Q: The target is an excisionase family DNA binding protein from Microbacteriaceae, possibly one domain of it: MRLLRKGPILTTRRAAEYCGLAEQTLRNLLHERRGPKAYKQGRLNAFYADDLDEWLATRISDPDAPVGKKSARATTI

The starting binder is a nanobody: QLQLVESGGGLVQAGGSMRLSCAASRNFDIPVMGWHRQAPGKQRELVAKIVPRRTYYADSVKGRFTISRDNTKNTVYLQMNSLKVEDTAVYYCAAPFFLLPAWYWGQGTQVTVSS

The predicted pose of the binder on its target:
Amino acid sequence: MRLLRKGPILTTRRAAEYCGLAEQTLRNLLHERRGPKAYKQGRLNAFYADDLDEWLATRISDPDAPVGKKSARATTI
Amino acid sequence: QLQLVESGGGLVQAGGSMRLSCAASRNFDIPVMGWHRQAPGKQRELVAKIVPRRTYYADSVKGRFTISRDNTKNTVYLQMNSLKVEDTAVYYCAAPFFLLPAWYWGQGTQVTVSS
């Protein structure tokens, strides 16, 4: 038998707070399949803190990546 | 208008220690922060990142560098120990944009390690 999940379990609202997001932003990301790993408990989503941390870690991308706009303190070059 | 401002860089002898700081220009709840560096003639590389319950390090600095956060000062630190000449680089702190694959980041601070 294996432990399937580790860390505290959070609702969608709590997971959004954890990630520094508005709840609707997290729901949109999940709909677009760009959000953290989520599990279903009936019709509700559940999140493990370990999965949220892993997702947050992937949000740091190479500043020179060929996608999207850069803003704020983009390179001064 | 979030700005990230690095400080603490300079010249240090190999084997020495140095602490870098990254301060946000205003109160900003940023759950993930990272340090990157770019040595002359090389591509920028991730050095360390911090999320609410975990830290991550590049293999080249693991055991020598420590990232930490002081939530009361809205500041992230990089403690660099056992410095080597190959650690010479401009160091940047960064925070992601959650809606775009892009970053808030600072102007950088030079770290020079002499033998």
């Amino acid at each position: 038998m294996r432990l399937l999940r580790k860390g505290p379990i959070l609702t969608t609202r709590r997971a959004a707070e954890y990630c520094g997001l508005a709840e609707q932003t997290l729901r949109n990301l999940l709909h677009e399949r760009r959000g953290p790993k989520a599990y279903k408990q009936g019709r509700l989503n559940a999140f493990y803190a370990d999965d949220l941390d892993e997702w947050l870690a992937t949000r740091i991308s190479d500043p020179d990546a060929p996608v999207g706009k850069k803003s704020a303190r983009a390179t001064t070059i | 208008q979030l700005q990230l401002v690095e400080s603490g860089g300079g010249l240090v002898q190999a084997g020495g220690s140095m602490r870098l700081s990254c301060a946000a220009s205003r109160n900003f709840d940023i759950p993930v922060m990272g340090w990157h560096r770019q040595a002359p003639g090389k591509q920028r590389e991730l050095v360390a990142k911090i999320v609410p319950r975990r830290t991550y390090y590049a293999d080249s600095v693991k055991g020598r560098f420590t990232i930490s956060r002081d939530n009361t000062k809205n500041t992230v630190y990089l403690q660099m120990n056992s410095l080597k000449v190959e650690d010479t680089a401009v160091y940047y702190c960064a925070a992601p944009f959650f809606l775009l694959p892009a970053w808030y980041w600072g102007q950088g601070t030079q770290v020079t390690v002499s033998s």

Where is the site?

A: It spans helical target residues, including Tyr18, Cys19 and much of Ala49 through Arg59, and loop residues such as Arg34 and Ile60 through Pro63. Numbering runs sequentially along each chain, with no antibody scheme. Every structure and binding effect here is computed rather than measured.

Q: What does p.Tyr56Lys do in the binder's CDR2?

A: The starting design has no reliable pose, so Tyr56's partners are unknown. Predicted affinity falls. The variant also lacks a clear pose, leaving no contacts to explain the cost of trading a ring for a flexible, charged chain.

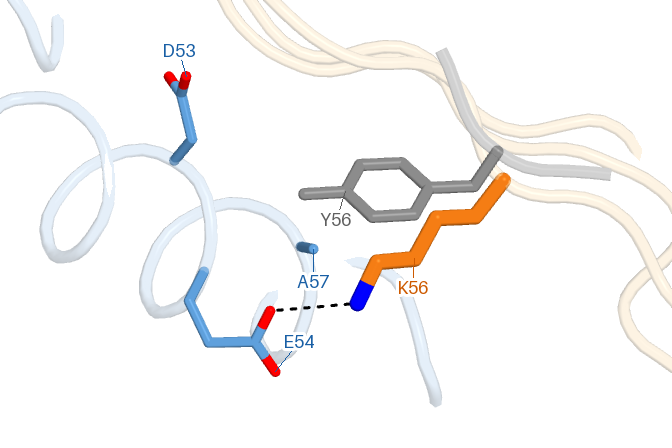
The p.Tyr56Lys mutation, with the old side chain gray, the new one orange, and target Asp53, Glu54 and Ala57 blue. These views use one predicted model apiece and draw its polar contacts as dashes; the text goes by what most predictions agree on, which may be fewer bonds.

Q: And p.Val51Tyr, in the same loop?

A: Val51's contacts are likewise undefined. The mutation is expected to hurt. The placement stays uncertain, though a bulky ring may fit less well than compact valine.

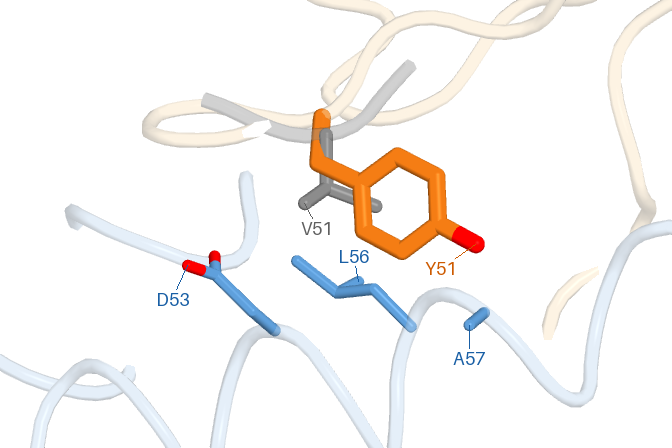
The p.Val51Tyr mutation with target Asp53, Leu56 and Ala57.

Q: What about p.Leu99Val in CDR3?

A: This shortens a hydrophobic side chain whose partners cannot be assigned. Predicted binding is essentially unchanged, and no clear pose emerges. The starting design remains the current lead.

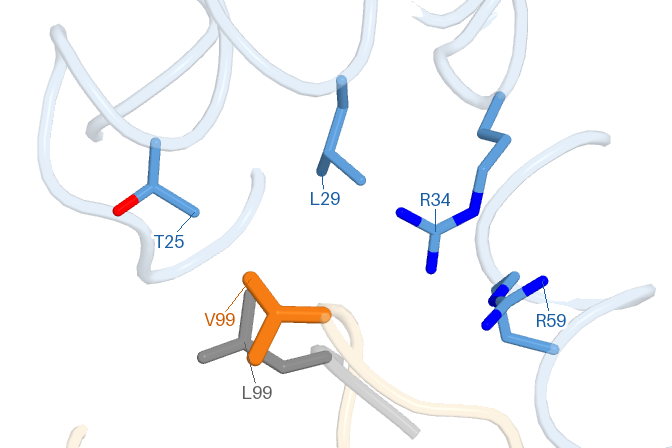
The p.Leu99Val mutation with target Thr25, Leu29, Arg34 and Arg59.

Q: How does p.Arg53Phe fare?

A: Arg53, in CDR2, has no defined contacts either. Replacing it is computed to be unfavorable. Its charge or hydrogen bonding might matter, but the variant offers no dependable structure to check.

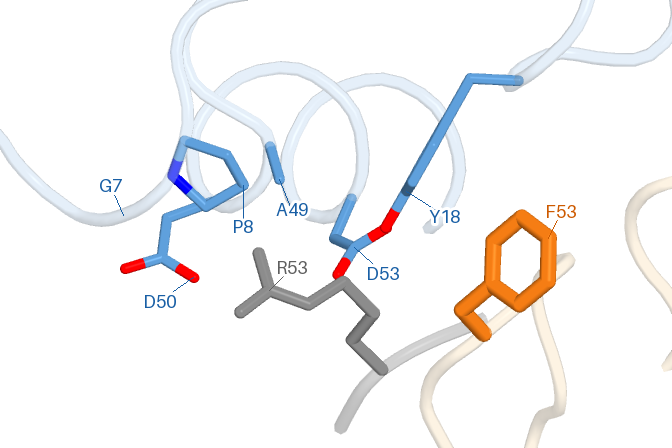
The p.Arg53Phe mutation with target Tyr18, Ala49, Asp50 and Asp53.

Q: What happens with p.Tyr56Leu?

A: Tyr56's partners are still unknown, and leucine is predicted to weaken binding. The pose remains unresolved. Since both charged and aliphatic replacements fall short, tyrosine's ring or hydroxyl may be useful.

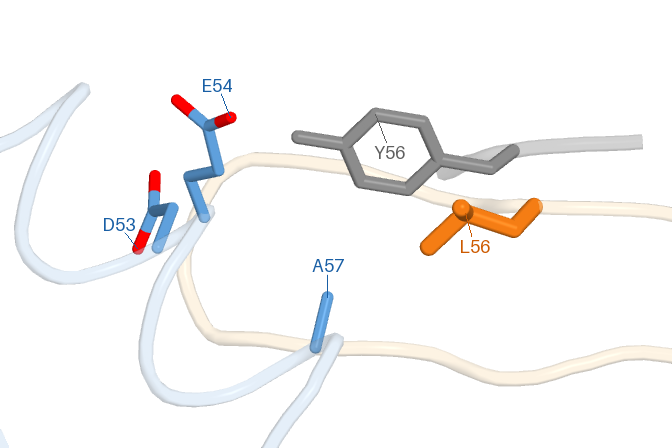
The p.Tyr56Leu mutation with target Asp53, Glu54 and Ala57.

Q: And p.Pro101Asp in CDR3?

A: Pro101 has no assignable contacts. The mutation is predicted to strengthen binding, and this variant becomes the current lead. It adopts a defined pose in which Asp101 forms a salt bridge with target Arg59. Charge pairing probably contributes, and releasing proline's backbone constraint may also let the loop settle.

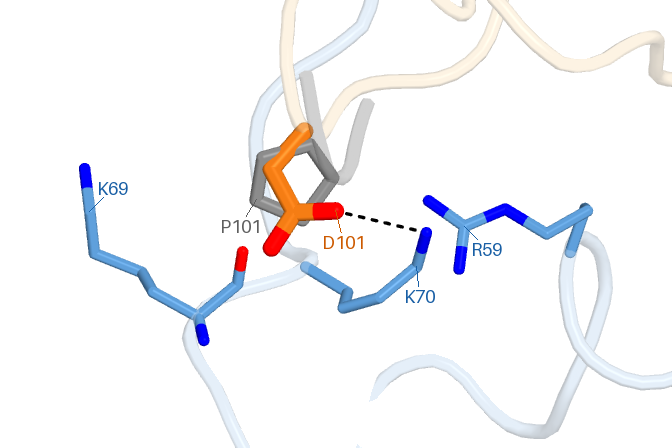
The p.Pro101Asp mutation, with the old binder laid onto the new pose, beside target Arg59, Lys69 and Lys70.

Q: What does p.Pro31Ala do in CDR1?

A: Pro31 rests against target Cys19, Gly20 and Leu56. Predicted affinity rises, so alanine is carried forward. Ala31 keeps the Cys19 and Leu56 contacts, while the backbones of binder Phe98 and Leu99 gain hydrogen bonds to target Arg34. A smaller, less rigid residue may let neighboring CDR3 sit closer.

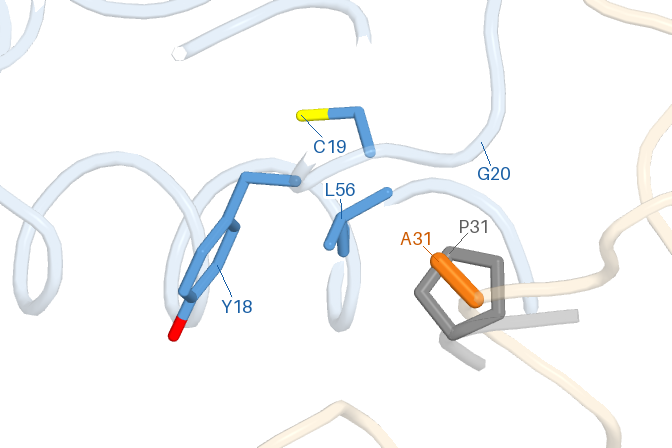
The p.Pro31Ala mutation with target Tyr18, Cys19, Gly20 and Leu56.

Q: How about p.Val51Asn?

A: In the current lead, Val51 nestles against target Asp53, Leu56 and Ala57. Predicted affinity falls sharply, and the pose becomes unreliable. Asparagine is similar in size but polar, so, together with the tyrosine result, this suggests a spot suited to a compact hydrophobic group.

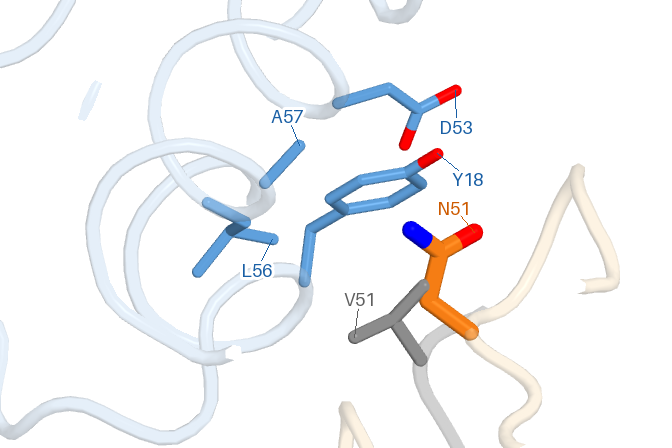
The p.Val51Asn mutation with target Tyr18, Asp53, Leu56 and Ala57.

Q: What comes of p.Lys49Tyr in CDR2?

A: Lys49 lies along target Ala57 and Ile60 and hydrogen bonds to both backbones. The mutation is computed to be strongly unfavorable. Tyrosine keeps the packing but loses those bonds. Binder His36 and Trp103 also lose contacts with target Ser61, as does binder Tyr56 with target Ala57, although binder Arg53 gains a backbone hydrogen bond to target Asp53. Lysine's amine probably suits the exposed carbonyls at the helix end in a way tyrosine cannot match.

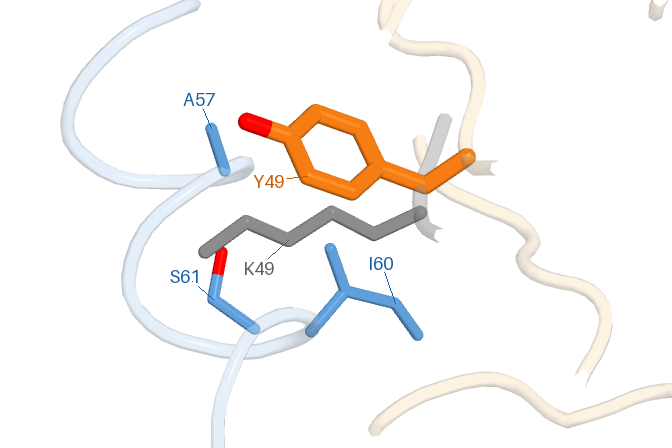
The p.Lys49Tyr mutation with target Ala57, Ile60 and Ser61.

Q: What if p.Tyr56Asn and p.Leu100Tyr come together?

A: Tyr56 contacts target Ala57, while Leu100 in CDR3 only grazes target Arg34. The pair is expected to hurt greatly, and no trustworthy pose remains. That fits the other replacements of Tyr56, but neither mutation can be blamed alone.

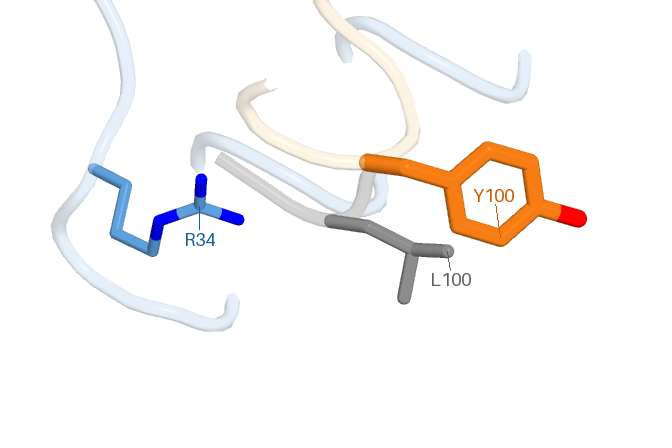
The p.Leu100Tyr mutation with target Arg34.

Q: And p.Tyr104Gln, at the end of CDR3?

A: Tyr104 touches target Thr75. The change is predicted to diminish binding. Gln104 finds no lasting partner, and binder His36 and Leu46 lose contacts with target Ser61. Binder Trp103 gains packing against target Arg59 but leaves Pro63. The cost may be indirect, through the way tyrosine supports nearby binder residues.

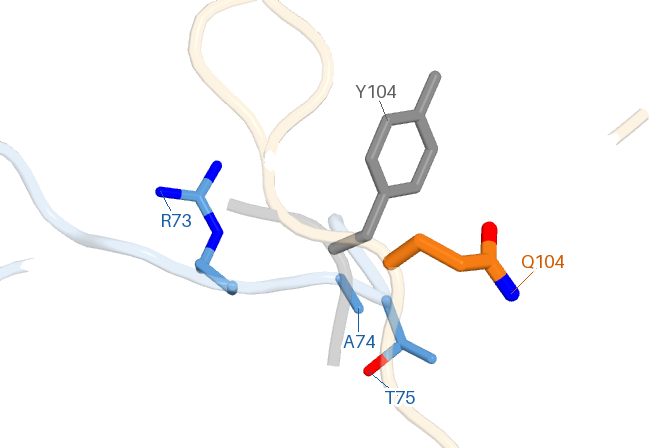
The p.Tyr104Gln mutation with target Arg73, Ala74 and Thr75.

Q: How does p.Val51Gly with p.Asp101Asn fare?

A: Val51 sits against target Asp53, Leu56 and Ala57, and Asp101 now pairs with target Arg34 and Arg59. Predicted affinity falls steeply, and the binder's placement becomes uncertain. Removing a hydrophobic side chain and neutralizing a charge could both contribute, but their effects cannot be separated.

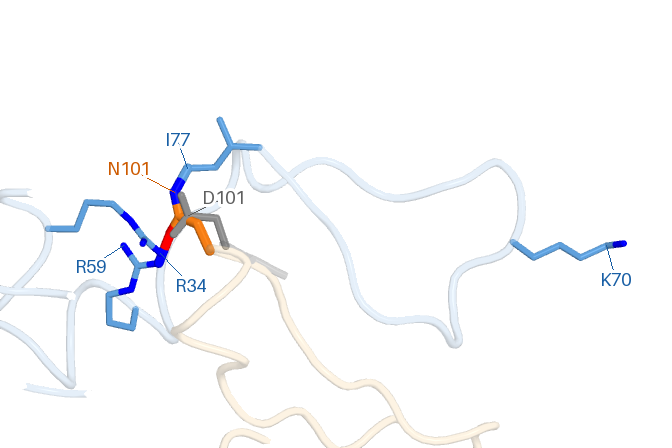
The p.Asp101Asn mutation with target Arg34, Arg59, Lys70 and Ile77.

Q: What about p.Trp103Leu in CDR3?

A: Trp103 hydrogen bonds to the backbone of target Arg59 and leans on target Ile60, Ser61 and Pro63. The mutation is predicted to boost binding and joins the current lead. Leu103 touches only Ile60, so the contacts alone do not explain the gain. Perhaps the smaller side chain fits beside this loop with less strain.

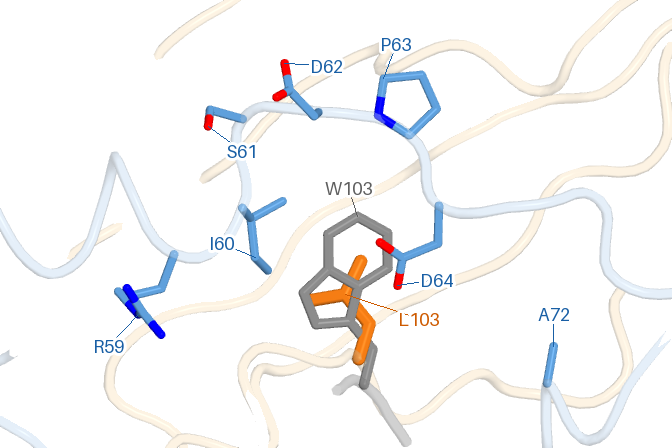
The p.Trp103Leu mutation with target Arg59, Ile60, Ser61 and Pro63.

Q: What does p.Pro52Gln do in CDR2?

A: Pro52 presses against target Tyr18 and Leu56. Glutamine is predicted to weaken binding severely, leaving no dependable pose. Proline probably both shapes the loop and offers a nonpolar ring to these hydrophobic partners.

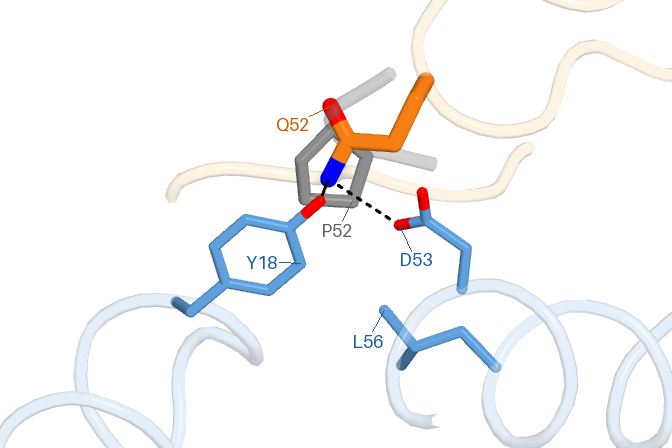
The p.Pro52Gln mutation with target Tyr18, Asp53 and Leu56.

Q: And p.Val32Leu in CDR1?

A: Val32 meets target Leu56 and Ile60. The mutation is computed to be unfavorable. Leu32 keeps both and reaches target Arg59, but binder Pro96 loses its packing against Arg59 and Ile60. The longer side chain appears to crowd out its own neighbor.

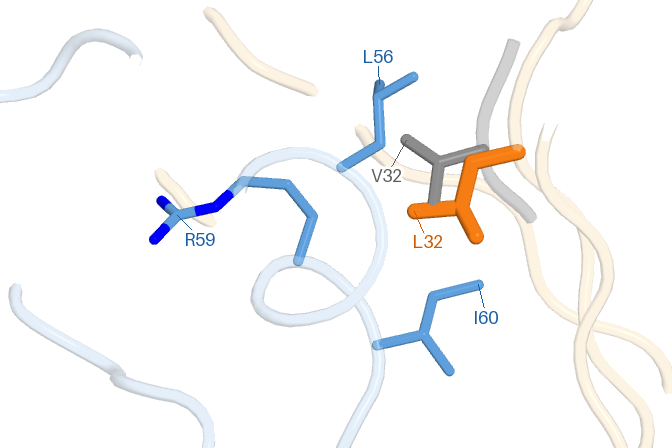
The p.Val32Leu mutation with target Leu56, Arg59 and Ile60.

Q: What happens with p.Arg53Val?

A: Arg53 lies against target Tyr18 and Ala49 and forms a salt bridge with target Asp50. The change is expected to hurt substantially. Val53 merely brushes target Tyr18 and Asp53, and binder Asp101 loses its bridge to target Arg59. Given the phenylalanine result too, this position seems to need arginine's reach and positive charge.

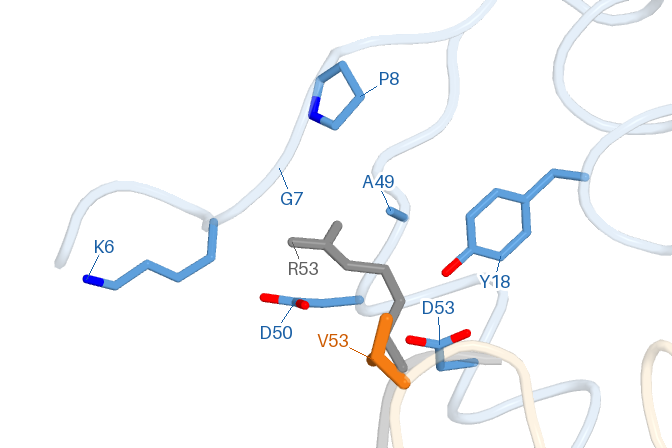
The p.Arg53Val mutation with target Tyr18, Ala49, Asp50 and Asp53.

Q: How about p.Pro52Glu together with p.Arg53Gly?

A: Between them, Pro52 and Arg53 contact target Tyr18, Ala49, Asp50 and Leu56. The combination is predicted to diminish binding drastically, and the pose is unresolved. Plausibly the loop loosens while bringing negative charge toward an acidic patch, though each mutation's share is unknown.

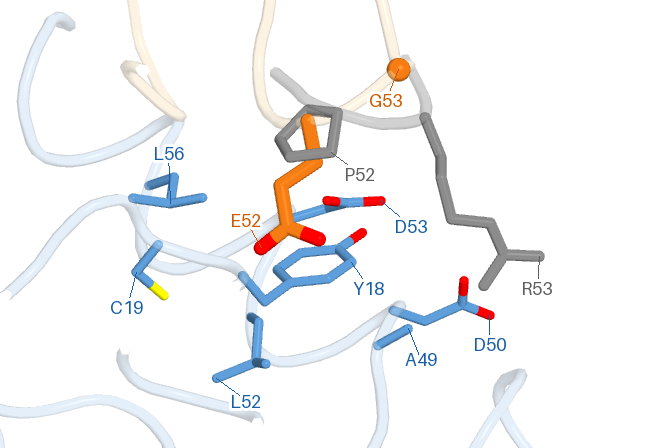
The p.Pro52Glu and p.Arg53Gly variant laid onto the earlier design's pose, with target Tyr18, Ala49, Asp50, Asp53 and Leu56.

Q: What does p.Tyr104Leu do?

A: In the current lead, Tyr104 has no persistent target contact. Predicted affinity falls. Leu104 has none either, but the pose shifts and binder Trp105 meets target Pro63. Direct contacts do not explain the loss; as the glutamine variant also suggests, tyrosine may help position CDR3.

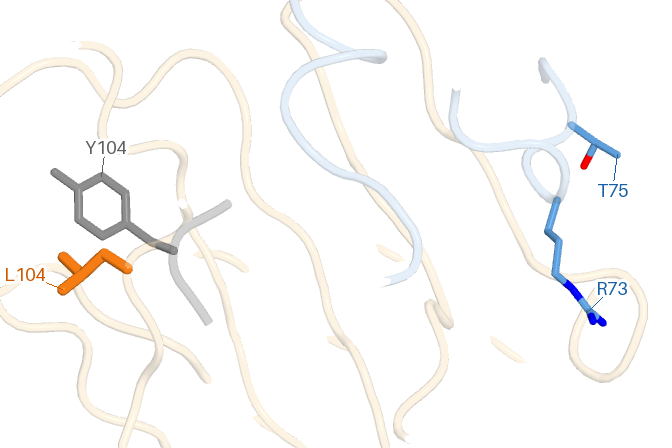
The p.Tyr104Leu mutation with target Arg73 and Thr75.

Q: And p.Arg54Tyr with p.Phe97Asp?

A: Arg54 in CDR2 only skims target Asp53, and Phe97 in CDR3 has no stable target partner. The pair is expected to help, and both are kept. In a shifted pose, Tyr54 lies against target Asp50 and Asp53 and hydrogen bonds to Asp50, while binder Arg53 adds a salt bridge to Asp53. Asp97 makes no lasting contact. A closer fit to the acidic patch is a plausible reason, but neither mutation can take the credit alone.

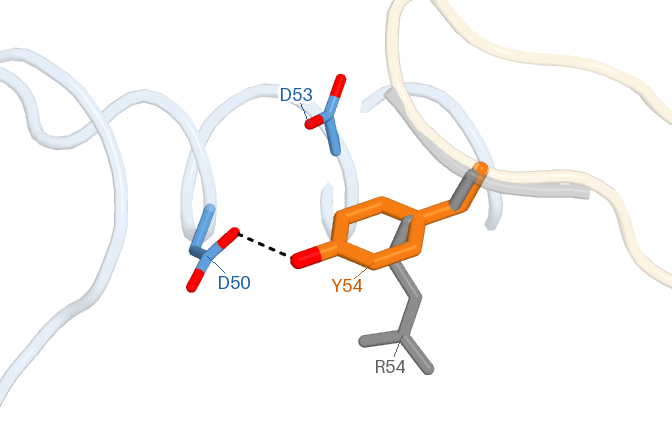
The p.Arg54Tyr mutation with target Asp50 and Asp53.

Q: Which design ranks best overall?

A: The one combining p.Pro31Ala, p.Arg54Tyr, p.Phe97Asp, p.Pro101Asp and p.Trp103Leu. Its interface is confidently modeled, and its predicted binding is far better than the starting design's. Its sequence is: QLQLVESGGGLVQAGGSMRLSCAASRNFDIAVMGWHRQAPGKQRELVAKIVPRYTYYADSVKGRFTISRDNTKNTVYLQMNSLKVEDTAVYYCAAPDFLLDALYWGQGTQVTVSS

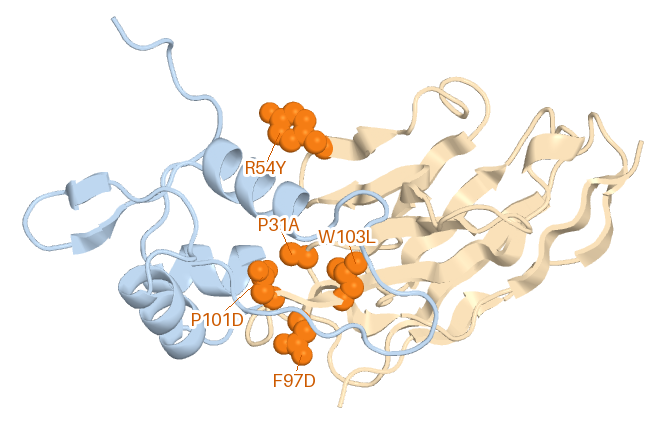
The whole final complex, with the target pale blue, the binder pale orange and side chains that differ from the start as orange spheres.

Q: What does this target want from a binder?

A: The predictions favor compact nonpolar residues around target Leu56 and Ile60: binder Ala31, Val32, Val51, Pro52 and Leu103. Binder Pro96 and Phe98 extend that packing, although no variant tests them.

Around this center, they favor matched polar partners. Binder Lys49 donates hydrogen bonds to the target backbone at Ala57 and Ile60, and acidic Asp101 pairs with target Arg59. Binder Arg53, accompanied by Tyr54, engages target Asp50 and Asp53, while the CDR3 backbone hydrogen bonds to target Arg34. Tyrosine is preferred at binder positions 56 and 104, even though the latter lacks a steady target contact.

They argue against extra bulk at binder positions 32 and 51, polar replacements at 51 and 52, losing the long basic side chains at 49 and 53, and proline at 31 or 101.